Q: The target is a bacterial DUF302 domain-containing protein: MPDLIIKDSQLSVEEVIEKLKEAVPNNKFGILHSYDIKQTLAGKGQVLAEECHVFEICNPVVAKNILEKDMNLASVLPCRISVYTMDGATKVGMASPTKHIAQLTDLDLSLIIDPVEQALINIVDQSIA

The starting binder is a nanobody: QVKLEESGGGLVQAGGSLRLSCAASGRTFVLKAMGWFRQTPGKERELVAAIRVRGPKIHYADSVKGRFTISRDNAKSTVYLQMNSLKPEDTAVYYCAALNRRTMLLYWGPGTQVTVSS

Computed backbone of the complex, before any changes:
Amino acid sequence: MPDLIIKDSQLSVEEVIEKLKEAVPNNKFGILHSYDIKQTLAGKGQVLAEECHVFEICNPVVAKNILEKDMNLASVLPCRISVYTMDGATKVGMASPTKHIAQLTDLDLSLIIDPVEQALINIVDQSIA
Amino acid sequence: QVKLEESGGGLVQAGGSLRLSCAASGRTFVLKAMGWFRQTPGKERELVAAIRVRGPKIHYADSVKGRFTISRDNAKSTVYLQMNSLKPEDTAVYYCAALNRRTMLLYWGPGTQVTVSS
Repeated sequence: MPDLIIKDSQLSVEEVIEKLKEAVPNNKFGILHSYDIKQTLAGKGQVLAEECHVFEICNPVVAKNILEKDMNLASVLPCRISVYTMDGATKVGMASPTKHIAQLTDLDLSLIIDPVEQALINIVDQSIA
Repeated sequence: QVKLEESGGGLVQAGGSLRLSCAASGRTFVLKAMGWFRQTPGKERELVAAIRVRGPKIHYADSVKGRFTISRDNAKSTVYLQMNSLKPEDTAVYYCAALNRRTMLLYWGPGTQVTVSS
């Protein structure tokens, strides 16, 4: 199973999200979409007590390079970062692309994928700084 | 901390062959993989071939499969790219890259020009 990278913050969800929106472009990524899962579920009659936000982010050059090598990887792109509450704390989480993608393709894309994971870790770290 | 130096580029006729070398020096024990990217003016670098420092895992871009062979000499910390049946569209600057297993960042060589004339 892919490992999760989860980091805690004493900042509010709103503060972490604001820092995340700054960190994403600083690392040459863009936000494609964002989701307020609690709000979406409430609109469908389902109550979620915790905050849960999901951000789909992409570096278009890297994404193009990955898809040109194996289009089947479209099923696990774009990268996602979550910002949520658990046990009274704000958390920022992501799945590790280096472990997740390695299980889904026979190709060795480590020269492309490993730098992406480091950039995503930088984004997470900057969002809780 | 790791330096990369390419050699073997040059001018060759279509259908010909070239062999690129990339020698790594310094703290090479940190390296996970090495490989070759290429770049034509106005385009992004594209991965051409990659090889793990340990083990047999190798990758080729579809555009070079069957024509290019990547290999490694661990005693010399050197990676080679044998390029056969060269086409004009293979013309590019070829860059050696090496992946640091700890930082997950790439070291880059200065690049070597390959020109294939029709």

Where do they meet?

A: The site centers on the target's loop from Asp106 to Leu109 and the helical stretch from Ser110 to Ile121, with Val61 and Lys69 also involved. Numbering is sequential along each chain, without an antibody scheme. All structures and effects here come from prediction and may not reflect real binding.

Q: Binder Arg52 in CDR2 forms a salt bridge with target Asp108, while Leu105 in CDR3 grazes target Gln118. Is the predicted effect of R52H/L105Y on affinity positive, negative, or null?

A: Strongly negative, with no reliable pose. Shorter, mostly neutral histidine would probably lose the salt bridge, but either substitution could be responsible. The start remains the working design.

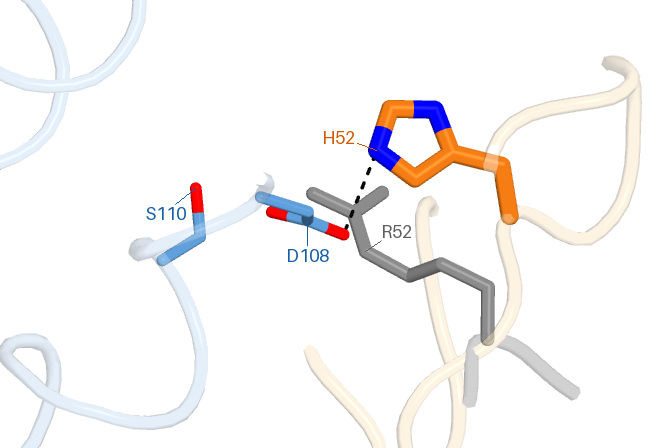
R52H near target Asp108 and Ser110, with the old side chain gray, the new one orange and target residues blue. In every panel, a dashed line is a polar contact in that particular model; the discussion ignores those that don't recur across predictions.

Q: Binder Ala33 in CDR1 rests against target Leu111. How does A33S compare with the working design?

A: It probably outperforms it, and is carried forward. Serine keeps the Leu111 contact and hydrogen-bonds to target Asp108 and Ser110, so a small hydroxyl seems well suited to this polar spot. Binder Arg52 also gains a backbone hydrogen bond to Asp108.

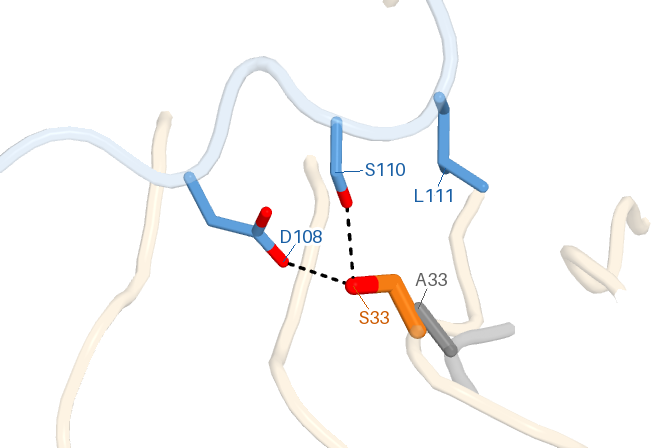
A33S with target Asp108, Ser110 and Leu111.

Q: Binder Met34 in CDR1 brushes target Leu111, and Leu106 in CDR3 packs against Leu111 and Pro115. How would you rate M34R/L106A for affinity?

A: Negative, most likely. Arg34 and Ala106 only skim Leu111, and binder Ser33 and Ala50 lose their packing there, though Leu99 gains some. Reduced hydrophobic cover may explain it, but the arginine could contribute too.

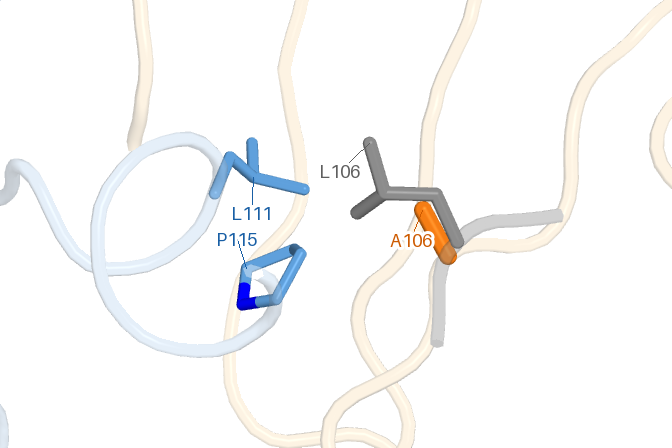
L106A with target Leu111 and Pro115.

Q: Binder Lys57 in CDR2 hydrogen-bonds to the target backbone at Ala102 and Thr105 and lies along Asp106, Leu107 and Asp108. What does K57L do to the interaction?

A: Nothing notable; the interaction is predicted to hold. Leucine keeps only the packing on the two aspartates, suggesting that lysine's hydrogen bonds add little overall. Lys57 stays.

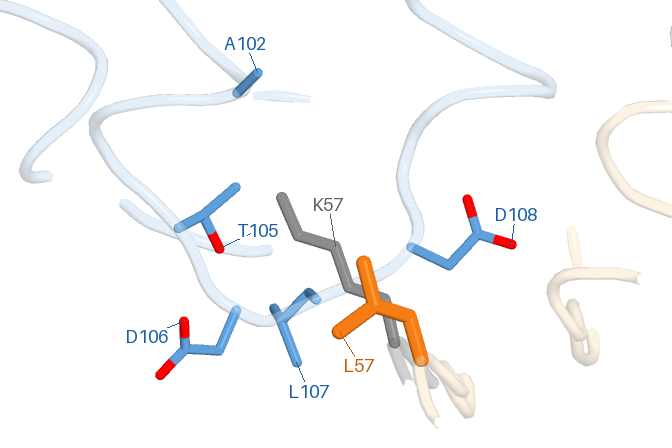
K57L with target Ala102, Thr105, Asp106, Leu107 and Asp108.

Q: Binder Leu106 sits against target Leu111 and Pro115. Does the L106Y variant bind more tightly than the working design?

A: No, it is expected to bind far less tightly, and no dependable pose emerges. Tyrosine's rigid ring may fit poorly where leucine nestles.

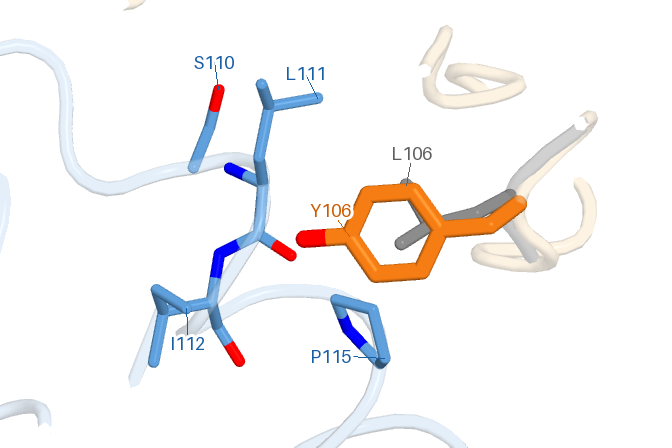
L106Y overlaid on the working design's pose, near target Ser110, Leu111, Ile112 and Pro115.

Q: Binder Gly35 in CDR1 is just within reach of target Leu111, as Ile51 in CDR2 is of Asp108. Does G35R/I51L make the binder stickier?

A: No, much less sticky in the prediction, with its placement uncertain. A large, charged arginine replacing glycine beside a hydrophobic residue is the likelier problem, although neither substitution is tested alone.

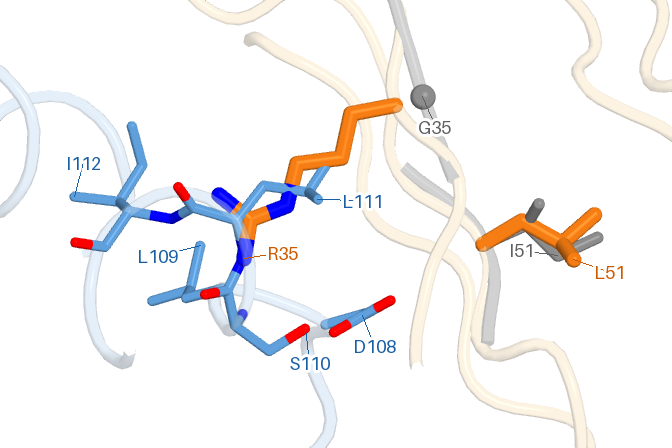
G35R/I51L overlaid on the working design's pose, near target residues Asp108 through Ile112.

Q: In CDR2, binder Ala50 contacts target Asp108 and Leu111, and His59 contacts Lys69, Leu107, Asp108 and Leu109. Is the effect of A50Y/H59Y positive, negative, or null?

A: Strongly negative for predicted affinity, leaving no credible pose. Added bulk may crowd the interface, but this pair cannot show at which position.

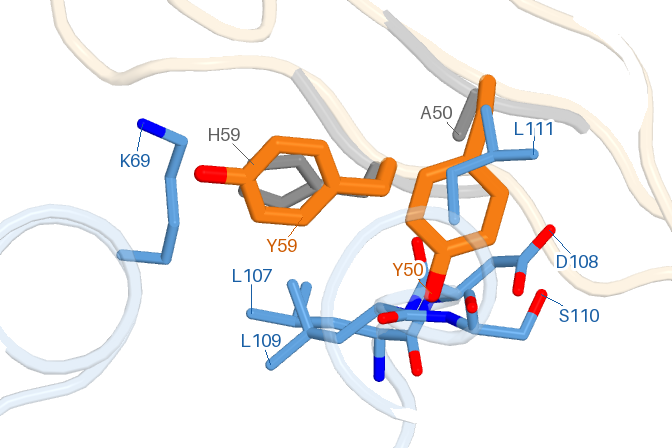
A50Y/H59Y overlaid on the working design's pose, near target Lys69 and Leu107 through Leu111.

Q: Binder Thr103 in CDR3 lightly touches target Gln118. How does T103S measure up to the working design?

A: It probably matches it. Serine makes the same glancing contact, so threonine's methyl appears unimportant. Thr103 stays.

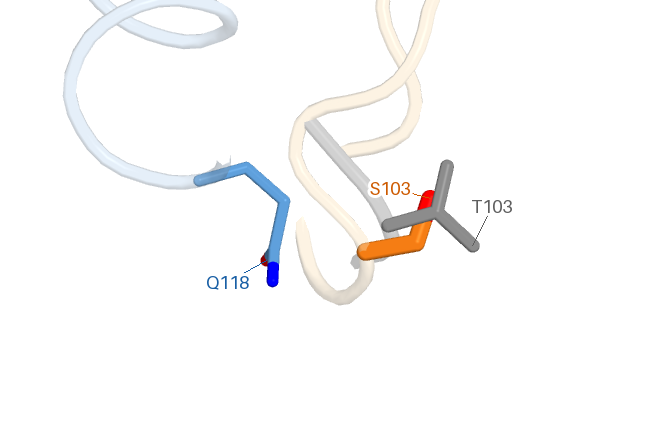
T103S with target Gln118.

Q: Binder Leu99 in CDR3 leans on target Ser110 and Asp114. How would you rate L99Q for affinity?

A: Very negative, most likely, and without a trustworthy pose. Although those partners are polar, leucine lies beside target Leu111, where burying an amide could be costly.

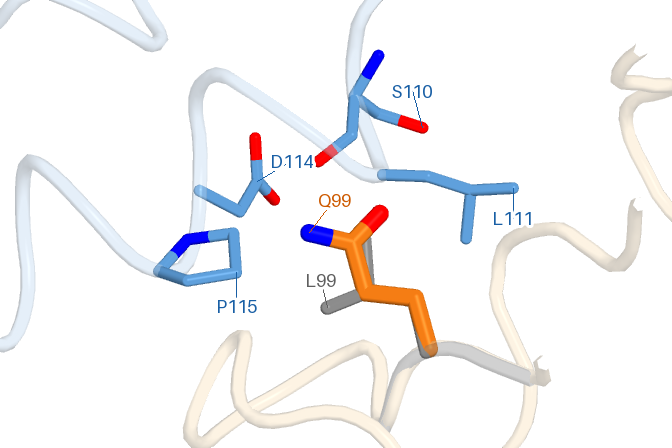
L99Q overlaid on the working design's pose, near target Ser110, Leu111, Asp114 and Pro115.

Q: Binder Gly35 has only marginal contact with target Leu111. What does G35P do to the interaction?

A: It is predicted to loosen it greatly, and no convincing pose is found. Proline may distort the binder's strand or, as arginine might, take up space that glycine leaves free.

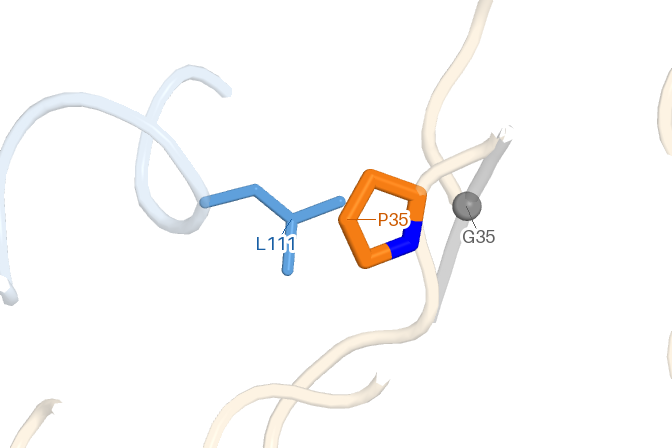
G35P overlaid on the working design's pose, near target Leu111.

Q: Binder His59 lies against target Lys69, Leu107, Asp108 and Leu109. Does H59Y alone bind more tightly than the working design?

A: Yes, more tightly by prediction, and it joins Ser33 in the working design. The partners are unchanged, so contacts don't explain the gain, though the larger ring may cover them better. This points to A50Y as the trouble in the earlier pair.

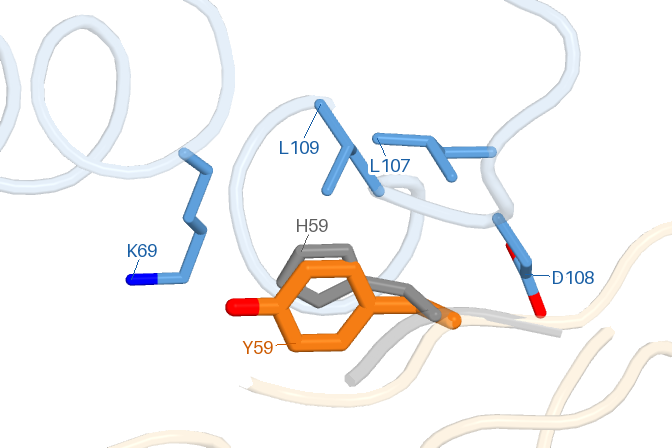
H59Y with target Lys69, Leu107, Asp108 and Leu109.

Q: Binder Ser33 hydrogen-bonds to target Asp108 and Ser110 and touches Leu111. Does S33T make the binder stickier?

A: No, it is modelled as less sticky. Threonine keeps the Ser110 and Leu111 contacts but loses the Asp108 bond, and binder Ala50 and Lys57 lose some packing on the target loop. The extra methyl may push the hydroxyl out of position.

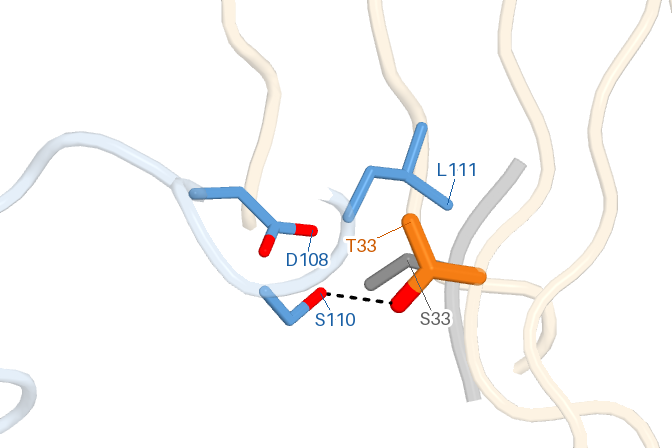
S33T with target Asp108, Ser110 and Leu111.

Q: Binder Ile51 grazes target Asp108. Is the effect of I51H positive, negative, or null?

A: Null for predicted affinity. Histidine's contact is equally faint, suggesting that this side chain does little at the interface. Ile51 stays.

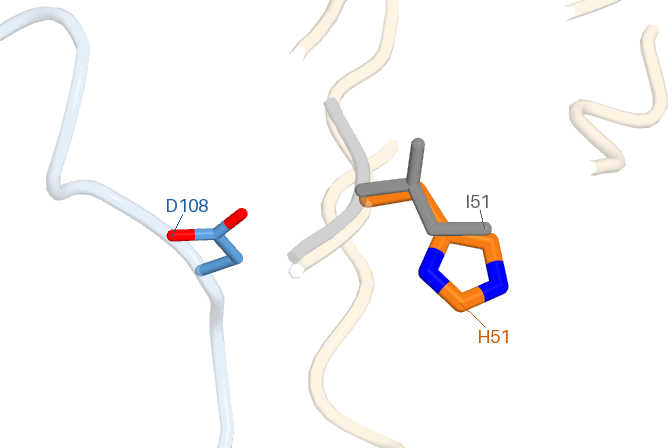
I51H with target Asp108.

Q: Binder Thr103 skims target Gln118, while Leu106 covers target Leu111 and Pro115. How does T103M/L106Y compare with the working design?

A: It probably underperforms it by a wide margin. Met103 finds no lasting partner, Tyr106 retains only Pro115, and binder Ser33 also loses its packing on Leu111. Given the result for L106Y alone, tyrosine is the main suspect.

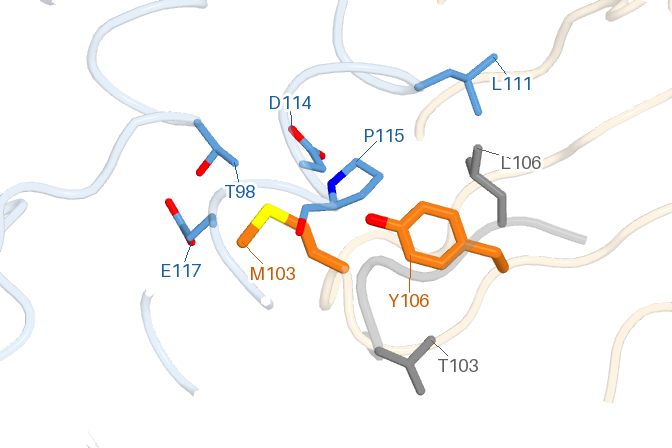
T103M/L106Y with target Thr98, Leu111, Asp114, Pro115 and Glu117.

Q: With binder Leu106 still against target Leu111 and Pro115, how would you rate L106M for affinity?

A: Negative, most likely. Methionine reaches both partners, so the contacts give no explanation. Leucine's branched shape may fit more snugly than a flexible chain.

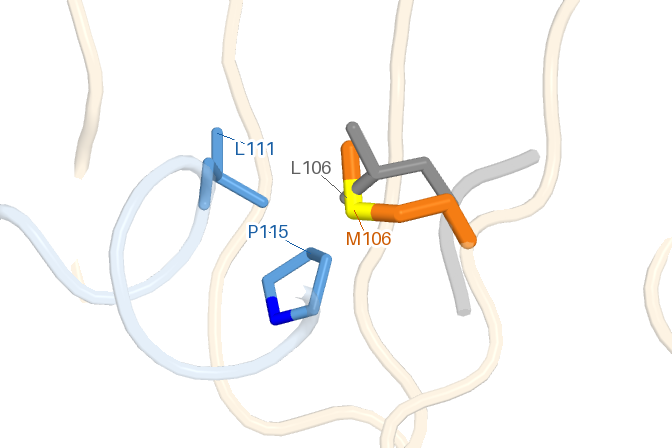
L106M with target Leu111 and Pro115.

Q: Binder Lys57 bonds to the target backbone at Ala102 and Thr105 and contacts Asp106 through Asp108. Met104 in CDR3 lies across target Asp114, Glu117 and Gln118. What does K57N/M104R do to the interaction?

A: It is predicted to tighten it, and both substitutions are kept. Asn57 hydrogen-bonds to the backbone of Asp106 and packs on Asp106 and Asp108. Arg104 keeps methionine's partners, adding a salt bridge to Glu117 and a hydrogen bond to Gln118. Positive charge plausibly suits this acidic patch, but neither substitution can be credited separately.

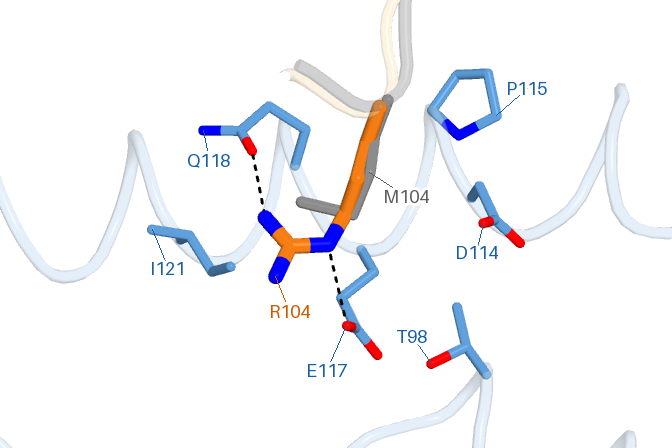
M104R with target Thr98, Asp114, Pro115, Glu117, Gln118 and Ile121.

Q: Which design is best overall?

A: The one carrying A33S/K57N/H59Y/M104R. It is predicted to bind far better than the start, with moderate confidence in its interface.

Its sequence is: QVKLEESGGGLVQAGGSLRLSCAASGRTFVLKSMGWFRQTPGKERELVAAIRVRGPNIYYADSVKGRFTISRDNAKSTVYLQMNSLKPEDTAVYYCAALNRRTRLLYWGPGTQVTVSS

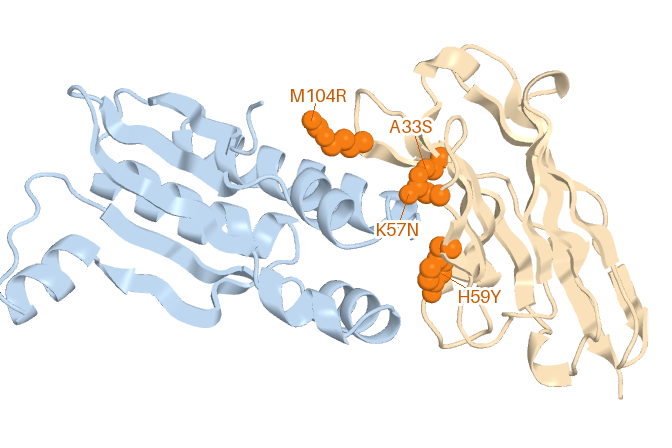
The final complex, with the target pale blue, the binder pale orange and side chains that differ from the start as orange spheres.

Q: What does this target want from a binder?

A: The predictions favor close hydrophobic packing around target Leu111, Ile112 and Pro115, supplied by binder Phe37, Leu47, Ala50 and Leu106, with Leu99 alongside. Around that patch, they favor polar partners: binder Ser33 for target Asp108 and Ser110, and Asn57 for the Asp106 backbone, although position 57 accepts varied side chains. Binder Tyr59 covers target Lys69 and the loop.

Positive charges meet the target's acids, with binder Arg52 at Asp108, Lys32 at Asp114 and Arg104 at Glu117, though none is tested in isolation. Binder positions 51 and 103 allow some variation. The predictions argue against threonine at 33, proline at 35, glutamine at 99, and tyrosine or methionine at 106, and less directly against bulky side chains at 35 and 50.